Binder design against a bacterial DUF1573 domain-containing protein

Target sequence: MKTLLTIVLAALLAAPIQFDKTVHDFGEISTKAGKQTCTFTVTNDSDEDLSIFAVVPSCGCTDVVWPRETIAPGKTGKITATYSNDEGVGTFDKTLTVYTSAQKKPIILHLKGSVTKNAK

Starting binder: GLSPEEAEALAFLEFLSRAARKSPRAEELLERIIRRLIEEGLGKFKVTDEDMEEIIEIYREIKQ

Computed backbone of the complex, before any changes:
Amino acid sequence: MKTLLTIVLAALLAAPIQFDKTVHDFGEISTKAGKQTCTFTVTNDSDEDLSIFAVVPSCGCTDVVWPRETIAPGKTGKITATYSNDEGVGTFDKTLTVYTSAQKKPIILHLKGSVTKNAK
Amino acid sequence: GLSPEEAEALAFLEFLSRAARKSPRAEELLERIIRRLIEEGLGKFKVTDEDMEEIIEIYREIKQ
């Protein structure tokens, strides 16, 4: 257990970039609440400039905005995602695939929630 | 809105088109990706880990 925790902590500290969160849960939202917006903050923990090449939503129901300029070492960037909230009642789990200059594997971010008629 | 495949293709074509002005490697990768789009169709387009390795190398080349 200590060895696995140590490896996980070391990997997180050695990662070239960090997100404040990889899942945003809107909780329960009303069919009448309209669009739902959240922000993911990425930190460039590397010693090189970071570029976000693309943020690809899993569904046209999600609009995304990301910084096109490079993010200097130690600085942050913000990815803003907006869920349309026009799919009706039910749960949702939408993804953003984030391609960066920091690594060949994309980072997967999630927008989750539950749409009901009874929510605020 | 764009499908996920369309959004991915457009973003990387945009980057590579700009990079091709500064890098023969980017021009060659752009040509290969366009050929792949034509042969496989837009609906199946996905950037591979190999593509990403080359894209990152191009990015580092041109930003210097």
């Amino acid at each position: 257990m200590k060895t696995l925790l140590t490896i996980v902590l070391a990997a997180l500290l050695a990662a070239p970039i960090q997100f404040d969160k990889t899942v945003h849960d809107f909780g329960e939202i009303s069919t009448k609440a309209g669009k739902q917006t959240c922000t993911f903050t990425v930190t460039n923990d590397s010693d090189e400039d970071l570029s976000i090449f693309a943020v690809v939503p899993s569904c046209g129901c999600t609009d995304v905005v990301w910084p096109r300029e490079t993010i200097a070492p130690g600085k942050t960037g913000k990815i803003t995602a907006t869920y349309s909230n026009d799919e009706g009642v039910g749960t949702f789990d939408k993804t953003l695939t984030v391609y960066t200059s920091a690594q060949k594997k994309p980072i997967i971010l999630h927008l989750k929630g539950s749409v009901t008629k009874n929510a605020k | 809105g764009l499908s996920p495949e369309e959004a991915e293709a457009l973003a990387f074509l945009e980057f590579l088109s700009r990079a091709a002005r500064k890098s023969p490697r980017a021009e060659e990768l752009l040509e290969r990706i366009i050929r792949r789009l034509i042969e496989e169709g837009l609906g199946k387009f996905k950037v591979t880990d190999e593509d990403m390795e080359e894209i990152i190398e191009i990015y580092r080349e041109i930003k210097q």

All structures and binding effects described here are computed predictions, not measurements.

Variant 1. Would D49G+Y59I be a gain or a loss for binding? Result: A large predicted loss. In the starting design, the first baseline, the binder's helix 3 uses Asp49 for a salt bridge to target Lys105 and Tyr59 to pack on target Ser51, Phe53, Thr70 and Ser101. The variant has no reliable pose. Losing the charge, the ring or both could be responsible.

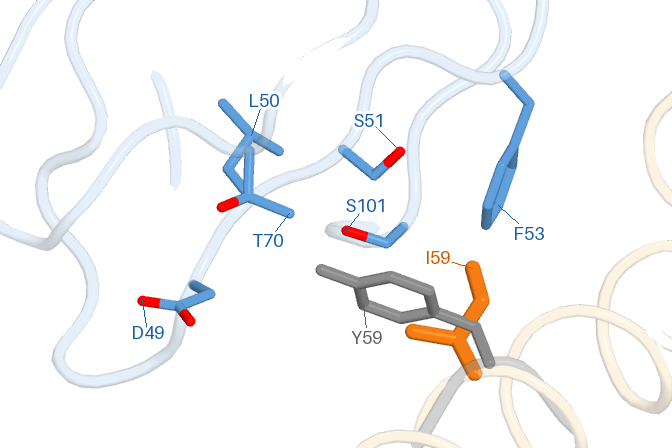
Y59I, overlaid on the earlier pose near target Ser51, Phe53, Thr70 and Ser101, with the old side chain gray, the new one orange and target residues blue. Each close-up shows one of several predicted models, with close polar atoms joined by dashes; the description keeps to bonds found in a majority of the models.

Variant 2. What does F15W+I55V do to binding? Result: It greatly enhances predicted binding. Binder positions 15 (helix 1) and 55 (helix 3) touch target Phe53 before and after. A broader ring paired with a smaller aliphatic group may fit that phenylalanine better, though neither mutation is tested alone. Binder Asp49 also moves from target Lys105 to Lys104. This variant becomes the baseline.

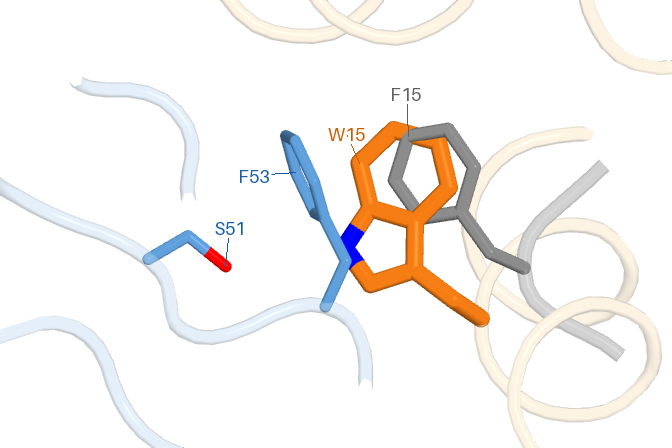
F15W beside target Ser51 and Phe53.

Variant 3. Up, down or flat: binding after E8D+D49E? Result: Far down, as modelled. In binder helix 1, the shorter Asp8 still touches target Val56 and Tyr99 but lacks Glu8's hydrogen bond to Tyr99. Binder position 49 stays against target Lys104. Binder Ala11 also leaves target Ala54 and Trp66, and binder Phe12 leaves target Phe53, suggesting that helix 1 sits less well.

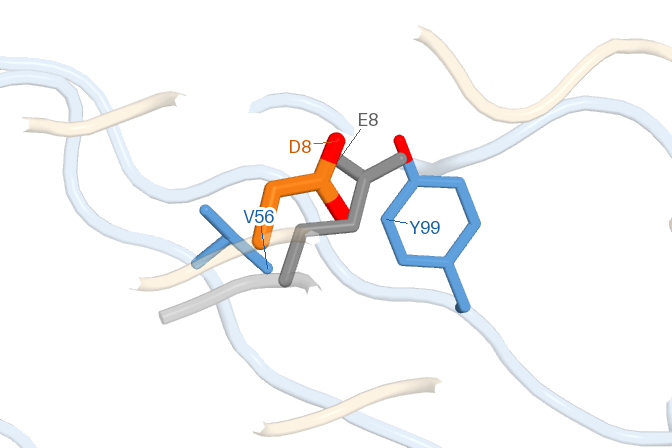
E8D with target Val56 and Tyr99.

Variant 4. Is E8I+E53D a gain or a loss? Result: A large computed loss. Binder Ile8 lies against target Val56 and Tyr99, but its hydrocarbon side chain cannot hydrogen-bond as Glu8 does. In binder helix 3, Asp53 preserves Glu53's salt bridge to target Lys104. Position 8 is therefore the likelier source of the loss.

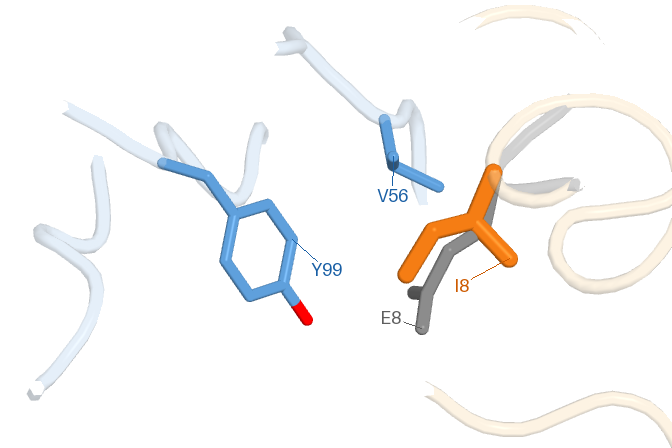
E8I with target Val56 and Tyr99.

Variant 5. How does V47I+K63N affect binding? Result: It enhances predicted binding. In a binder loop, Ile47 rests on target Tyr99 as Val47 does, and its extra carbon may improve the fit. At the end of binder helix 3, Asn63 only grazes target Thr70, giving up Lys63's packing and backbone hydrogen bond with target Asp49. The contacts offer no clear explanation for the gain. Both mutations join the baseline.

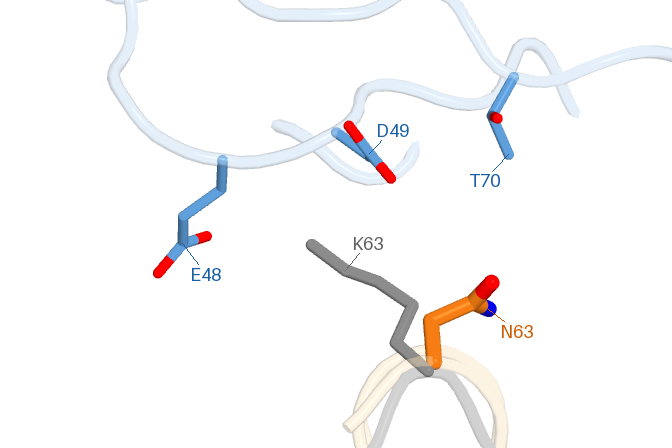
K63N near target Glu48, Asp49 and Thr70.

Variant 6. Does binding go up, down or stay flat with E53D+N63R? Result: About flat, by prediction. Binder Asp53 keeps the salt bridge to target Lys104, and binder Arg63 forms a new one to target Glu48, where Asn63 makes little contact. Exposed charges are already well hydrated, which may be why the added pair brings no evident benefit. The baseline stays.

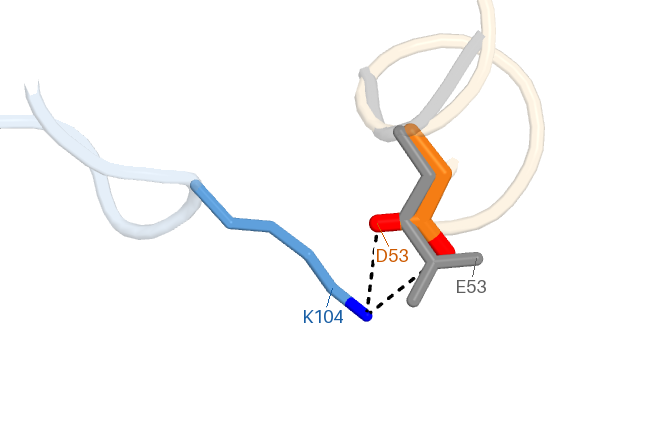
E53D beside target Lys104.

Variant 7. Would E8P+E53F bring a gain or a loss? Result: A large predicted loss, with no trustworthy pose. Proline tends to disrupt a helix, and at binder position 8 it cannot replace the hydrogen bond to target Tyr99. Phenylalanine at binder position 53 has no charge to pair with target Lys104. Either change could do the damage.

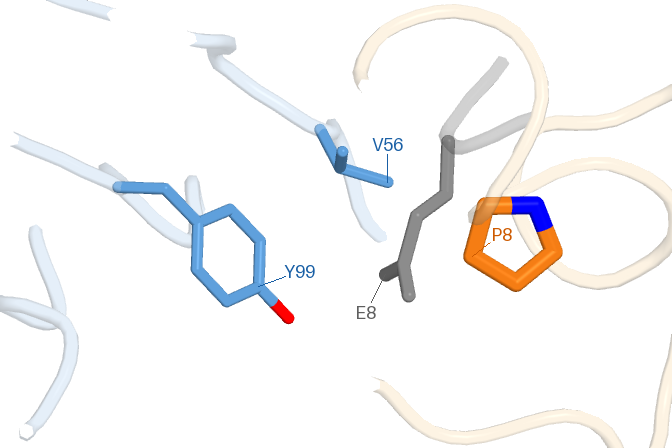
E8P with target Val56 and Tyr99.

Variant 8. What does A7R do to binding? Result: It impairs modelled binding. In binder helix 1, Ala7 just brushes target Val56 and Pro57. Arg7 packs against Pro57 and hydrogen-bonds to the backbone of target Thr62, while helix 3 also picks up contacts. These additions do not explain the loss, although immobilizing a long, charged side chain may cost more than it returns.

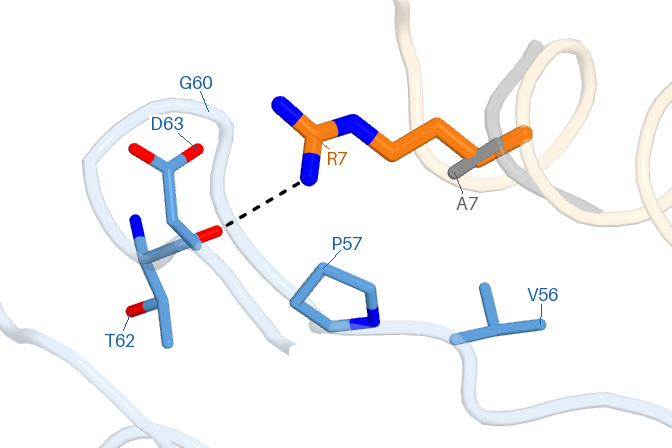
A7R near target Val56, Pro57 and Thr62.

Variant 9. Up, down or flat: binding after E14K? Result: Sharply down in the prediction. Glu14, in binder helix 1, forms a salt bridge with target Arg68. With lysine there, the binder cannot be placed with confidence. This single mutation implicates position 14 directly, probably because it turns attraction to Arg68 into repulsion.

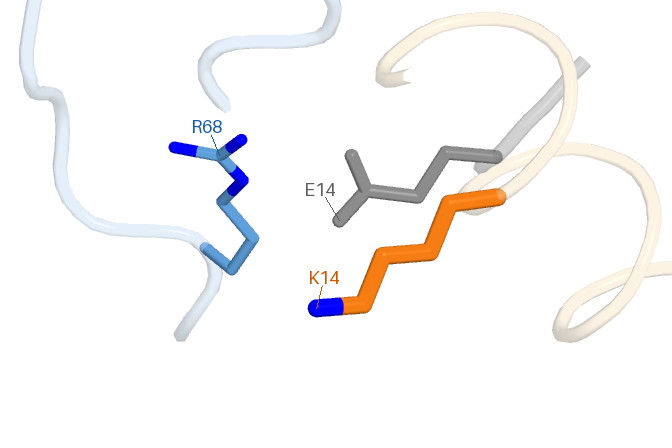
E14K, overlaid on the earlier pose beside target Arg68.

Variant 10. Is P4K+E14M a gain or a loss for binding? Result: A computed loss. At the start of binder helix 1, Lys4 touches target Ser58 just as Pro4 does. Binder Met14 loses the salt bridge to target Arg68 and finds no lasting partner, and binder Ala11 and Phe12 shed contacts too. The missing acid is a plausible cause, though Lys4 may contribute.

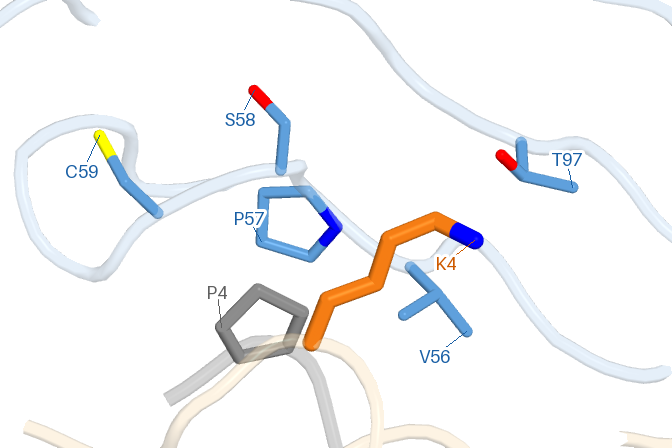
P4K near target Val56, Pro57 and Ser58.

Variant 11. What effect does E14F+I56A have on binding? Result: It severely impairs predicted binding, and no dependable pose emerges. Binder Phe14 cannot form the salt bridge to target Arg68. In binder helix 3, alanine removes most of the side chain that Ile56 sets against target Phe53 and Lys104. The two effects cannot be separated.

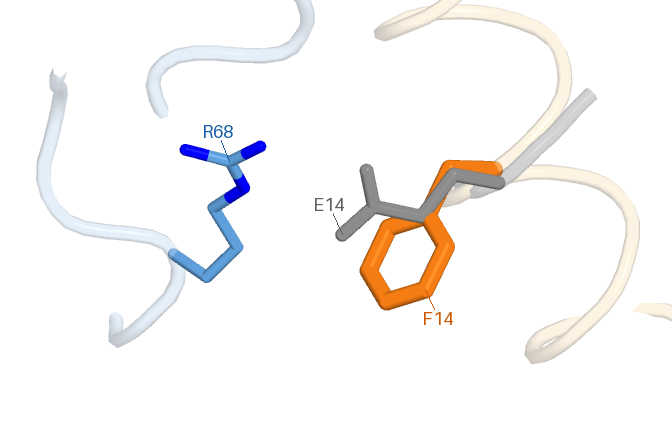
E14F, overlaid on the earlier pose beside target Arg68.

Variant 12. Does W15Y+R18D send binding up, down or neither? Result: Down, as computed. Binder Tyr15 still meets target Phe53, with a smaller ring than Trp15. Further along helix 1, Asp18 removes the positive charge that Arg18 holds near target Arg68, but makes no stable contact of its own. Any relief of repulsion seems to be outweighed, perhaps by poorer aromatic packing.

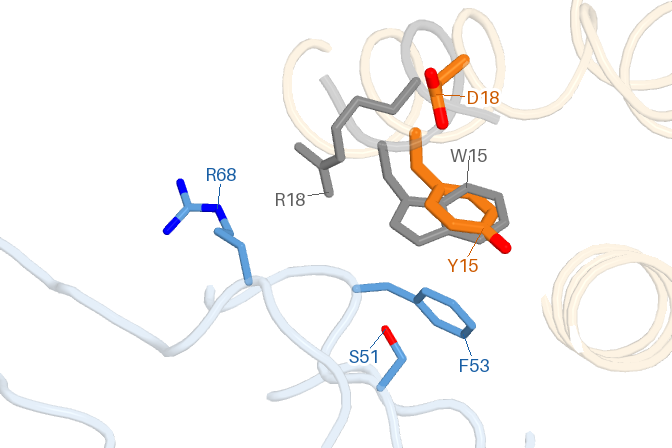
W15Y+R18D with target Ser51, Phe53 and Arg68.

Variant 13. Would Y59H be a gain or a loss? Result: A predicted gain. Binder His59 keeps Tyr59's packing on target Ser51, Phe53 and Ser101, lets go of target Thr70, and trades a hydrogen bond to the backbone of target Asp49 for one to Ser51. The compact, polar ring seems to suit this serine-lined spot. Binder Glu14 and Met52 also gain packing on target Arg68 and Lys104, respectively. Y59H enters the baseline.

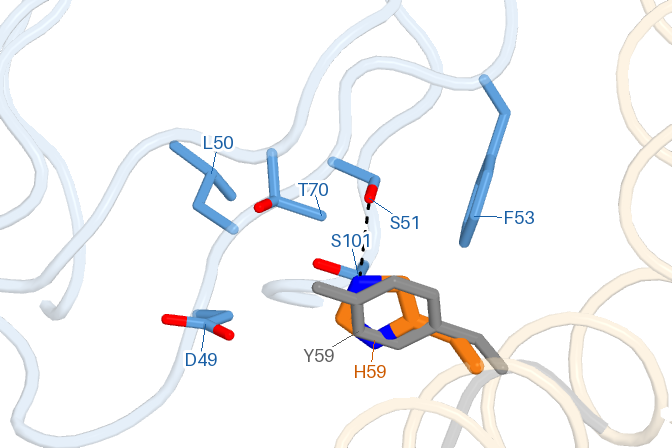
Y59H among target Asp49, Ser51, Phe53, Thr70 and Ser101.

Variant 14. What does E27K+E53D do to binding? Result: It leaves predicted binding about the same. Position 27, in binder helix 2, has no persistent target contact with either charge. Binder Asp53 again holds the salt bridge to target Lys104, so either acid appears to serve there. The baseline is retained.

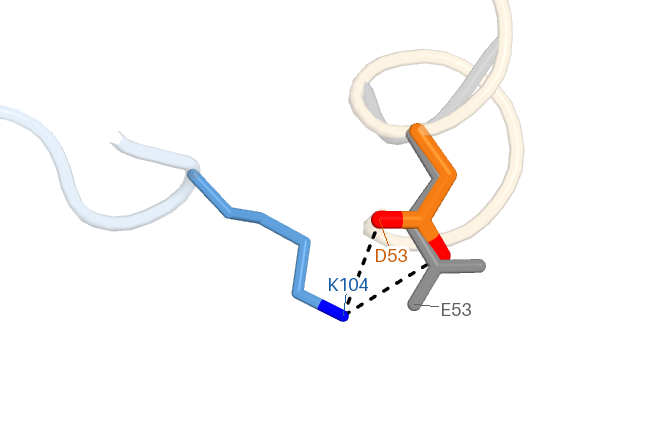
E53D beside target Lys104.

Variant 15. Up, down or flat: binding after A11F+M52D? Result: Far down, with no credible pose predicted. Binder Ala11 sits against target Ala54 and Trp66, where a phenyl ring may not fit. Met52, in binder helix 3, contacts target Phe53, Tyr99 and Lys104, so aspartate would put a charge against aromatic rings. Crowding, a buried charge or both may be responsible.

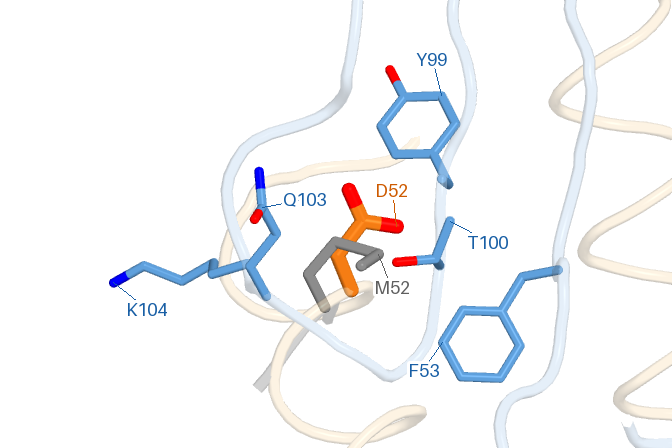
M52D, overlaid on the earlier pose near target Phe53, Tyr99 and Lys104.

Variant 16. Is E8K+E53D a gain or a loss? Result: A modelled loss. Binder Lys8 retains both the packing on target Val56 and Tyr99 and the hydrogen bond to Tyr99, and binder Asp53 still pairs with target Lys104. However, the binder loop's Lys46 and Ile47 both lose hold of Tyr99. A hydrogen bond from position 8 is apparently not sufficient by itself.

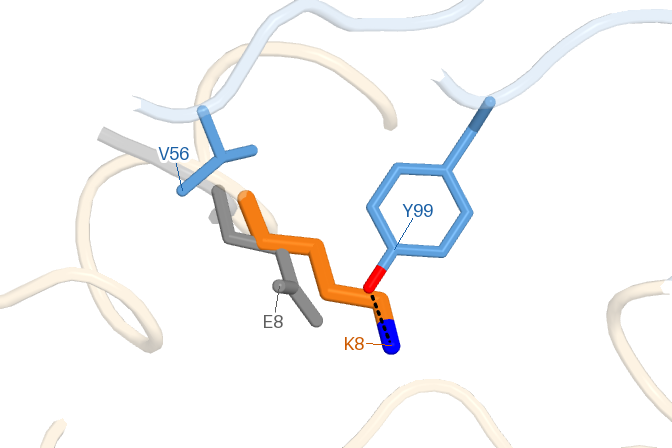
E8K with target Val56 and Tyr99.

Variant 17. How does A11K+K46I change binding? Result: It strongly impairs predicted binding. Binder Lys11 keeps Ala11's contact with target Trp66, loses target Ala54 and brings a positive charge close to target Arg68. Binder Ile46 drops Lys46's hydrogen bond to target Tyr99, and binder Pro4, Phe12 and Glu14 each lose packing. Repulsion, bulk and the missing bond may all contribute.

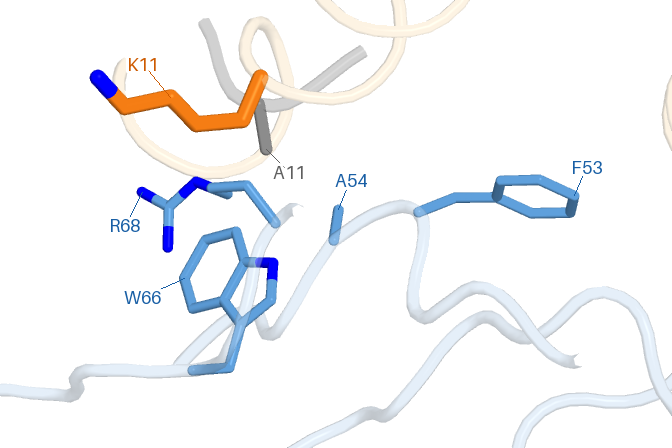
A11K near target Phe53, Ala54, Trp66 and Arg68.

Variant 18. Up, down or flat: binding after E8K alone? Result: Down, by prediction. Binder Lys8 touches target Val56 and Tyr99, this time without the hydrogen bond. Binder Lys46 and Ile47 again leave Tyr99, and binder Pro4 leaves target Ser58. E8K is thus enough to account for the loss in variant 16, perhaps because Lys8 repels Lys46 and unsettles the loop.

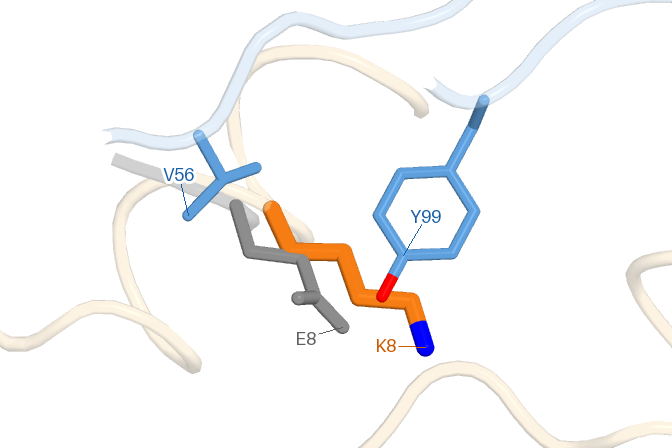
E8K with target Val56 and Tyr99.

The best design overall is variant 13, which carries F15W+V47I+I55V+Y59H+K63N. It has a confidently modelled interface and is predicted to bind far better than the starting design.

Final binder: GLSPEEAEALAFLEWLSRAARKSPRAEELLERIIRRLIEEGLGKFKITDEDMEEVIEIHREINQ

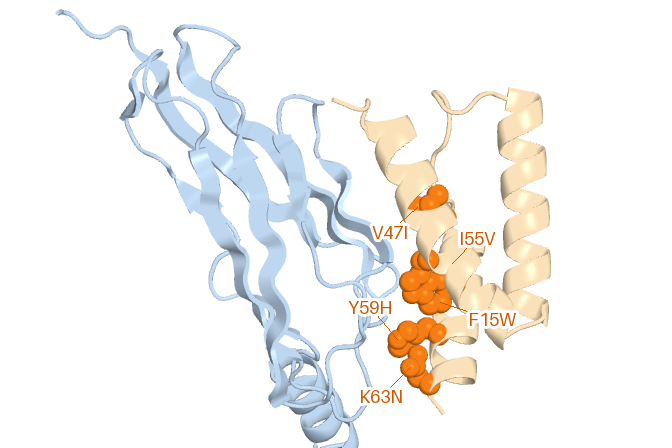
The whole final complex, with the target pale blue, the binder pale orange and the side chains that differ from the start as orange spheres.

The predictions favor a binder that covers target Phe53 and Tyr99 with hydrophobic side chains. Binder Phe12 and Met52 touch both rings, Trp15 and Val55 meet Phe53, and Ile47 meets Tyr99. They also favor a small residue at binder position 11, against target Ala54 and Trp66, and histidine over tyrosine at position 59, beside target Ser51.

Among polar contacts, the predictions favor binder Glu14 opposite target Arg68, and binder Glu8, which shares target Tyr99 with binder Lys46 and outperforms every replacement tried. Either glutamate or aspartate serves at binder position 53, facing target Lys104.

The clearest changes to avoid, by prediction, are lysine at binder position 8 or 14 and arginine at position 7. Bulk at position 11, a charge at 52 and trimming Ile56 also look unfavorable, though each is tested only with a second mutation. An added salt bridge or hydrogen bond does not by itself bring better predicted binding.